Researcher: The target is a Vibrio protein containing an outer membrane protein beta-barrel domain. Its sequence is: MTIKKFPLLTLAAVLLFTMSNAQANEQNQEETAITFGLSAERGWRDWSASYIKYRGPGSIGYGIEFTRSAYNEDEESYEYKQRDNEYQFHAPIGITENLYITPGYGIKRTHTDVTLDSREFSDSSTKQVGGLDATYIMDSGFVVTAGFDKAEGEDVEFSIGAGIAW

The starting nanobody is: QVQLVESGGGLVQAGGTLKLSCAASGSVGDILLAAWYRQAPGKQRELVASIFSNGKTDYADSVKGRFTISKDNAENTLYLRMNSLKPEDTAVYYCKAFYTIGKSLVEYWGQGTQVTVSS

Backbone model:
Amino acid sequence: MTIKKFPLLTLAAVLLFTMSNAQANEQNQEETAITFGLSAERGWRDWSASYIKYRGPGSIGYGIEFTRSAYNEDEESYEYKQRDNEYQFHAPIGITENLYITPGYGIKRTHTDVTLDSREFSDSSTKQVGGLDATYIMDSGFVVTAGFDKAEGEDVEFSIGAGIAW
Amino acid sequence: QVQLVESGGGLVQAGGTLKLSCAASGSVGDILLAAWYRQAPGKQRELVASIFSNGKTDYADSVKGRFTISKDNAENTLYLRMNSLKPEDTAVYYCKAFYTIGKSLVEYWGQGTQVTVSS
């Protein structure tokens, strides 16, 4: 397991700060958020949905995210289809009442179908994936998130999303 | 810019063996699907052999049992070992490969290498 490197002193300060604030504030902040993402780029169609419980400083939340990616390319001599299903578990860490840093870890299942001159090939694979998001929950309940993910053997991918919290 | 470069062609007697290589210059990924094609004089280009990323292979009926396609992911090189060559195998042989780079599928062709089988 390779965790994104954070300055140890910064993490410790956040933990100490959240413990102090929790003791001074009798309310523990909990918010549940649903986020959605959509994109379409050069034949790729992606959507994502997440359900995450955020807890204020001093506590760690939890949640899940599902992402489906689809790509088709049809040419005279070949046909290419790729479908990715990605499942991540998230553990958001409250930085402030509105800002969270959310590491995630999970798996990505890829199914690939290729037809070349009427010959068919298919394969499925499972890869590990990890990532780190920054999430801002506005007082209105609107959620904005941005971050990156990296799957085994792939480039880092940047993501953004939006949602609603209650 | 990536180019596929074939090598290993030449003149060989009937019944002989040749090993063709196809290497990518400046390749940035693993081969998703690769294939050898050939084009004999006066004929259309035909698919000879193909290999998928999971190692599954497929061959034209005319070369089954005689030709073997393989790949080396570490070297990004595609091979075609041709045994028991016949005069009708005389053709220009081309390699073709599909790579994935991030979320993109990229297709490259080689320039071809001449194989001549004398009777």

Where do they meet?

Modeller: Mostly on the target's strands, which offer aromatic and aliphatic side chains (W44, Y78, Y80, V114, L116, F121) alongside charged ones (D46, R119, D123, E157). All three nanobody CDR loops and some framework residues take part. Numbering is sequential along each chain, with no antibody scheme. Every structure and outcome here is a prediction, with no measured affinity behind it.

Researcher: What does the first trial, G102S in CDR3, do?

Modeller: It comes out level with the start in the prediction, so G102 stays. Glycine grazes target D155, while serine rests against it and forms a hydrogen bond. The added contact brings no evident benefit.

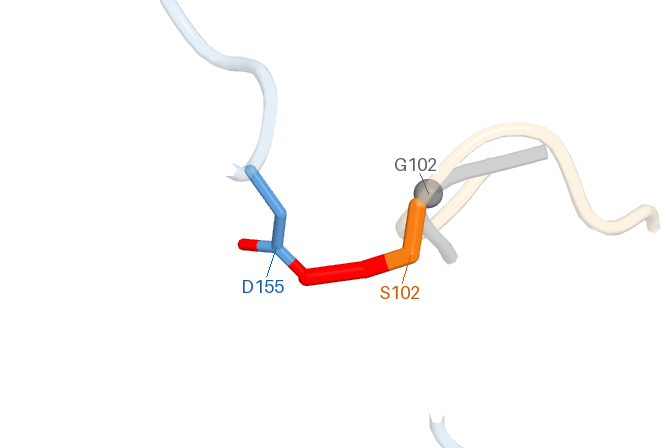
G102S beside target D155, with the old side chain gray, the new one orange and target residues blue. Only one of the repeated predictions is pictured each time, with dashes for its possible hydrogen bonds; the description keeps to bonds found in a majority of the models.

Researcher: And F98N, also in CDR3?

Modeller: That falls behind in the prediction and is dropped. Phenylalanine lies against target Y78 and L116, whereas the asparagine variant cannot be placed reliably. A small polar amide is probably a poor cover for that hydrophobic patch.

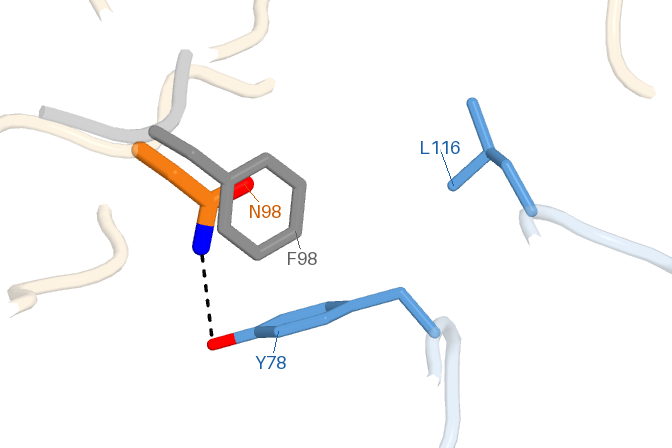
F98N with target Y78 and L116.

Researcher: What about K103R in the same loop?

Modeller: It comes out ahead in the prediction and becomes the best design so far. Both residues lie against target W44, hydrogen-bond to it through their backbone, and form salt bridges with target D46 and E157. Arginine also packs against E157, so its broad, flat guanidinium group may fit this aromatic and acidic patch better.

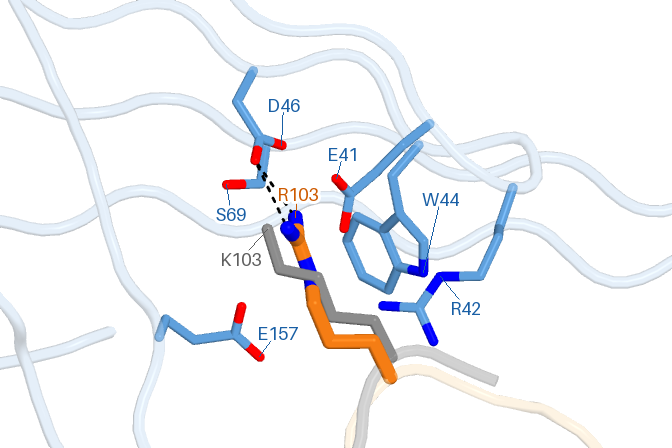
K103R among target residues including W44, D46 and E157.

Researcher: How does L33I in CDR1 fare together with R103G?

Modeller: The prediction puts the pair far behind. Binder L33 touches target V114, L116 and F121, and R103 supplies the salt bridges, but the variant has no dependable placement. Glycine removes the charge and isoleucine branches closer to the backbone; either could matter.

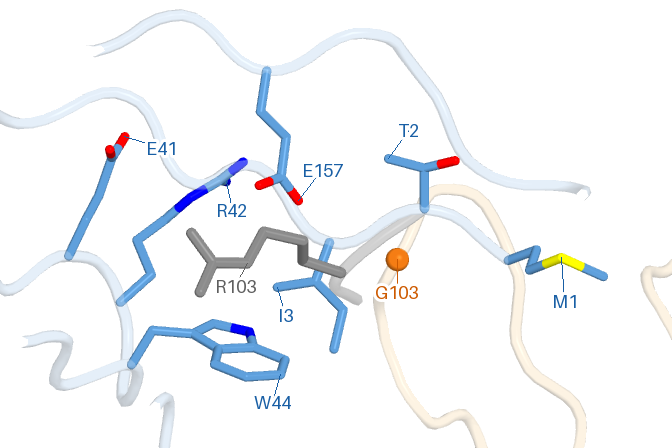
R103G with target residues including R42, W44 and E157.

Researcher: And L33K with F52Q in CDR2?

Modeller: Far behind in the prediction too. Binder L33 and F52 share target V114 and F121, with F52 also reaching S122 and D123. The new contacts are too uncertain to describe. Putting a charge and an amide on this largely hydrophobic surface plausibly hurts, though their effects cannot be separated.

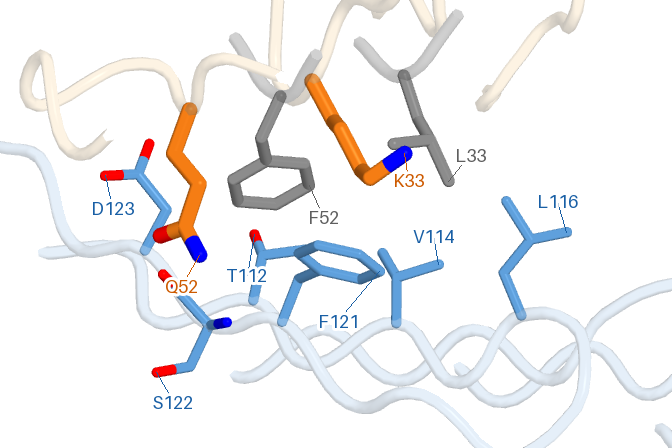
F52Q and L33K with target residues including V114, L116 and F121.

Researcher: What happens with D58T in CDR2 plus L105Q in CDR3?

Modeller: This trial lands far behind in the prediction. Binder D58 contacts target F121 and forms a salt bridge with R119, while binder L105 leans on target Y80. No trustworthy arrangement emerges for the variant. Losing the negative charge, making the leucine site polar, or both may be responsible.

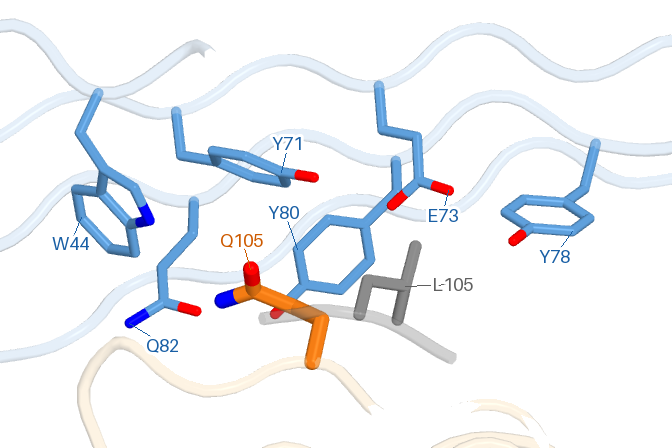
L105Q with target residues including Y71, Y78 and Y80.

Researcher: How about K56T in CDR2 with E107N in CDR3?

Modeller: Together they come out ahead in the prediction, joining R103 in the best design so far. Threonine settles against target F121, which lysine only brushes. Asparagine hydrogen-bonds to target Y78, which glutamate hardly reaches. Binder K96 loses its hydrogen bond to target S77. Shorter, neutral side chains may suit these aromatic neighbours, but neither substitution earns the credit alone.

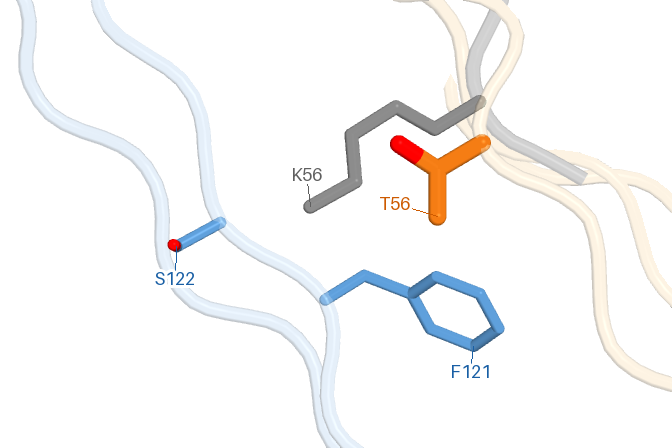
K56T beside target F121 and S122.

Researcher: What does R103L do?

Modeller: It comes out behind in the prediction. Leucine rests on target R42, giving up arginine's contacts with target W44, D46 and E157. Hydrophobic bulk apparently cannot replace a positive group that pairs with those acids.

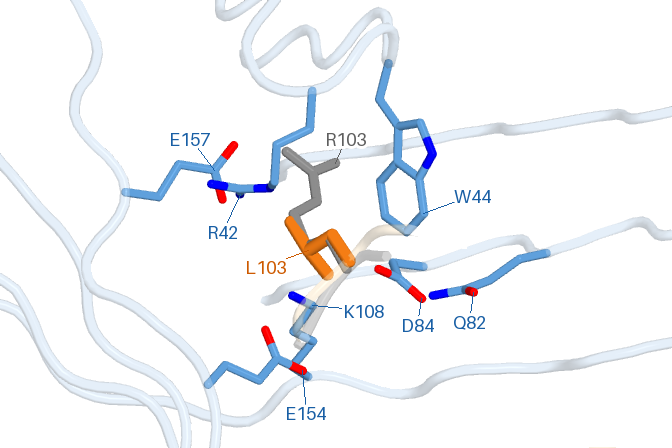
R103L with target residues including R42, W44 and E157.

Researcher: And two histidines, F52H and G102H?

Modeller: In the prediction they trail by a wide margin. H52 touches target D123 in place of V114, F121 and S122. H102 packs against and hydrogen-bonds to target D155, which glycine merely skims. I suspect the lost hydrophobic contact at position 52, although this trial does not isolate it.

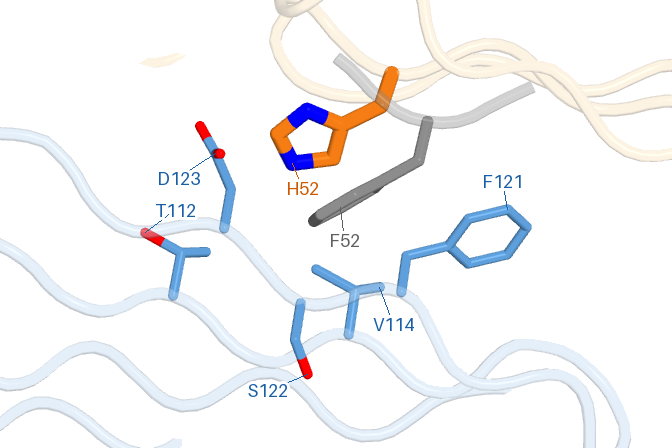
F52H with target residues including V114, F121 and D123.

Researcher: What about F52R alone?

Modeller: It ends up far behind in the prediction. Arginine still touches target F121 and hydrogen-bonds to the S122 backbone, but loses V114. Elsewhere, binder S53 gains a hydrogen bond to target D123, and binder N107 packs against target Y78. However, target R119 loses its packing with binder D58 and its hydrogen bond to the backbone of binder Y59. The new contacts seem unable to make up for the phenyl ring's fit.

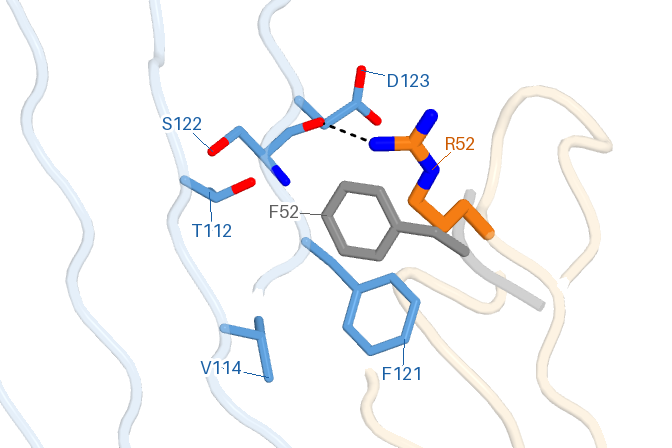
F52R with target residues including V114, F121 and S122.

Researcher: How does L32I in CDR1 compare?

Modeller: The prediction is essentially a tie, and L32 stays. Leucine contacts target Y80 and V114, while isoleucine only grazes Y80. Binder L105 gains contact with target Y71, which may offset the loss.

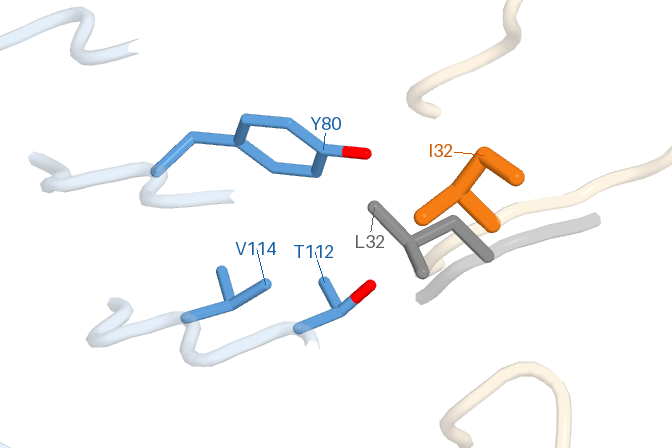
L32I with target Y80, T112 and V114.

Researcher: And N54S in CDR2?

Modeller: That substitution falls behind in the prediction. Asparagine sits against target D123, and the shorter serine scarcely reaches it, suggesting that side-chain length matters here.

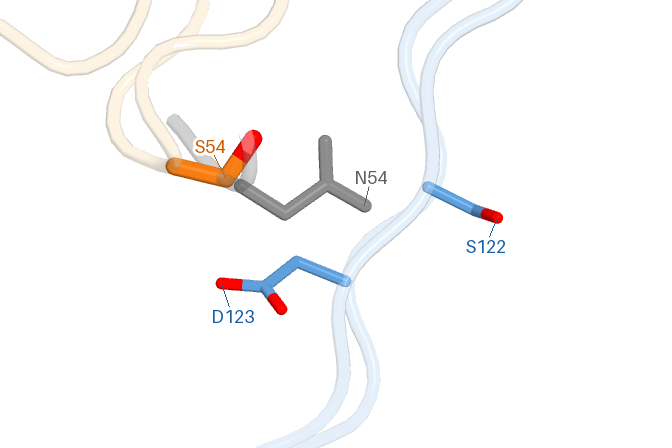
N54S beside target S122 and D123.

Researcher: What comes of F52L with N107D?

Modeller: The pair comes out far behind in the prediction. Leucine keeps target F121 and S122 but loses V114. Aspartate loses the hydrogen bond to target Y78, perhaps because its side chain cannot donate one as an amide can. Binder S53 gains a hydrogen bond to target D123, without rescuing the design. Either substitution could contribute.

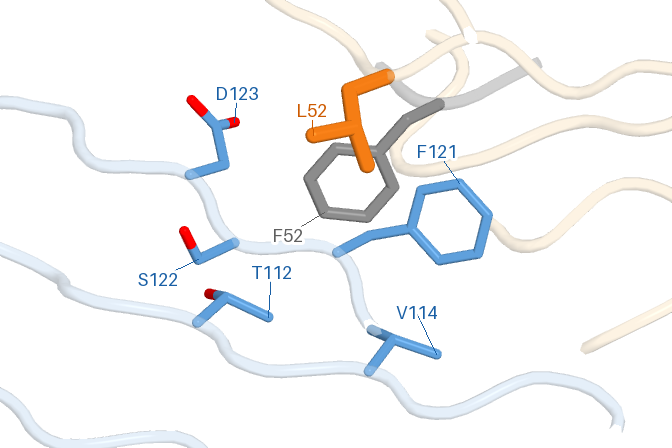
F52L with target residues including V114, F121 and S122.

Researcher: And R103G by itself?

Modeller: The prediction leaves it far behind the best design so far. The salt bridges to target D46 and E157 vanish, as does the hydrogen bond to W44, leaving faint contact with target W44, G153 and E154. Glycine may also loosen the loop. This loss could explain the earlier result with L33I, whose own effect remains unknown.

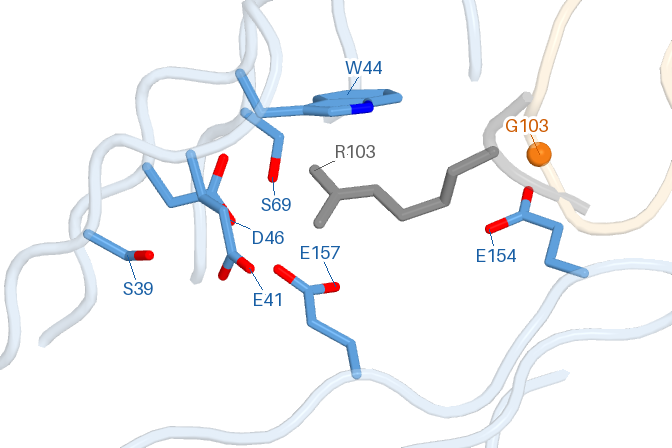
R103G with target residues including W44, D46 and E157.

Researcher: How do F52I and Y59E, both in CDR2, fare?

Modeller: They come out behind in the prediction. Isoleucine holds only target F121, losing V114 and S122, and E59 lacks tyrosine's backbone hydrogen bond to target R119. Binder S53 again bonds to target D123. Reduced packing fits the other position 52 variants, but the contacts do not explain why this pair's setback is smaller.

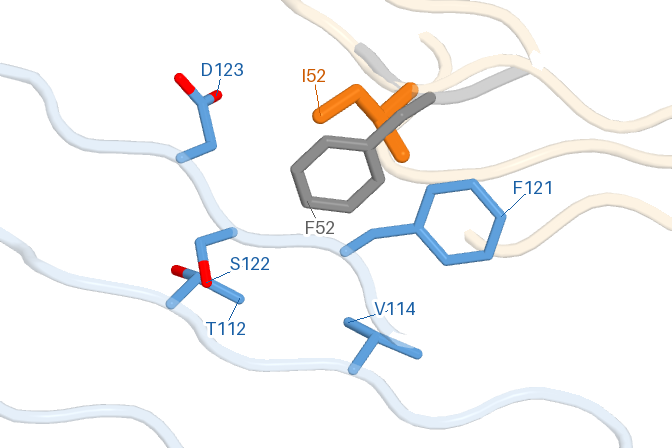
F52I with target residues including V114, F121 and S122.

Researcher: What does S53R in CDR2 do?

Modeller: It moves ahead in the prediction and is kept. Serine has no consistent target contact, whereas arginine hydrogen-bonds to target T112 and forms a salt bridge with D123. Its length and charge probably let it reach these polar partners while binder F52 stays in place.

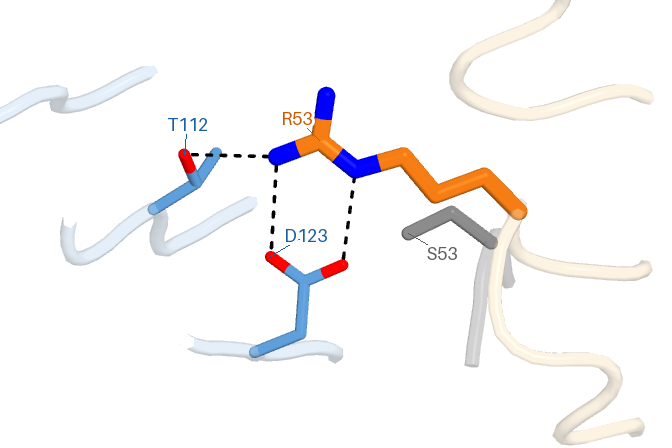
S53R with target T112 and D123.

Researcher: Which design is best overall?

Modeller: The one carrying S53R, K56T, K103R and E107N. It comes out far ahead of the start in the prediction, with a confidently modelled interface. Its sequence is: QVQLVESGGGLVQAGGTLKLSCAASGSVGDILLAAWYRQAPGKQRELVASIFRNGTTDYADSVKGRFTISKDNAENTLYLRMNSLKPEDTAVYYCKAFYTIGRSLVNYWGQGTQVTVSS

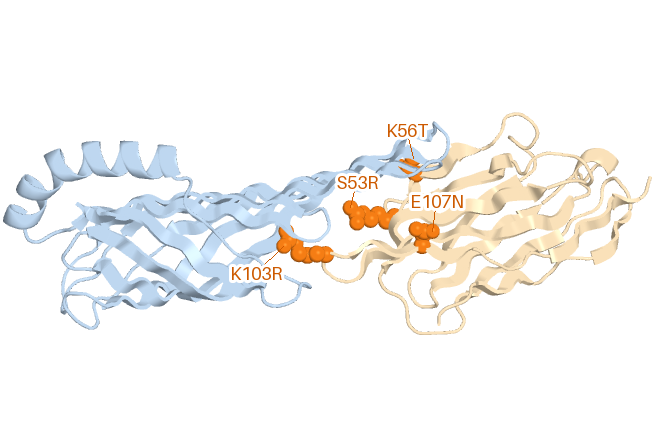
The whole final complex, with the target pale blue, the binder pale orange and side chains that differ from the start as orange spheres.

Researcher: So what does this target want from a binder?

Modeller: The predictions favor a hydrophobic centre with matched charges around it. Binder F52 covers target V114 and F121, and binder F98 covers target Y78 and L116, supported by the binder's leucines at 32, 33 and 105. Arginine is favored at binder 103, against target W44, D46 and E157, and at binder 53, against target T112 and D123. Binder D58 pairs with target R119, though it is never changed alone. Neutral T56 and N107 are favored as a pair on the binder, as is asparagine over serine at 54.

The predictions argue against replacing binder F52, putting polar groups in the hydrophobic centre, or removing the positive side chain at 103. An extra hydrogen bond alone, as at binder 102, need not improve predicted binding.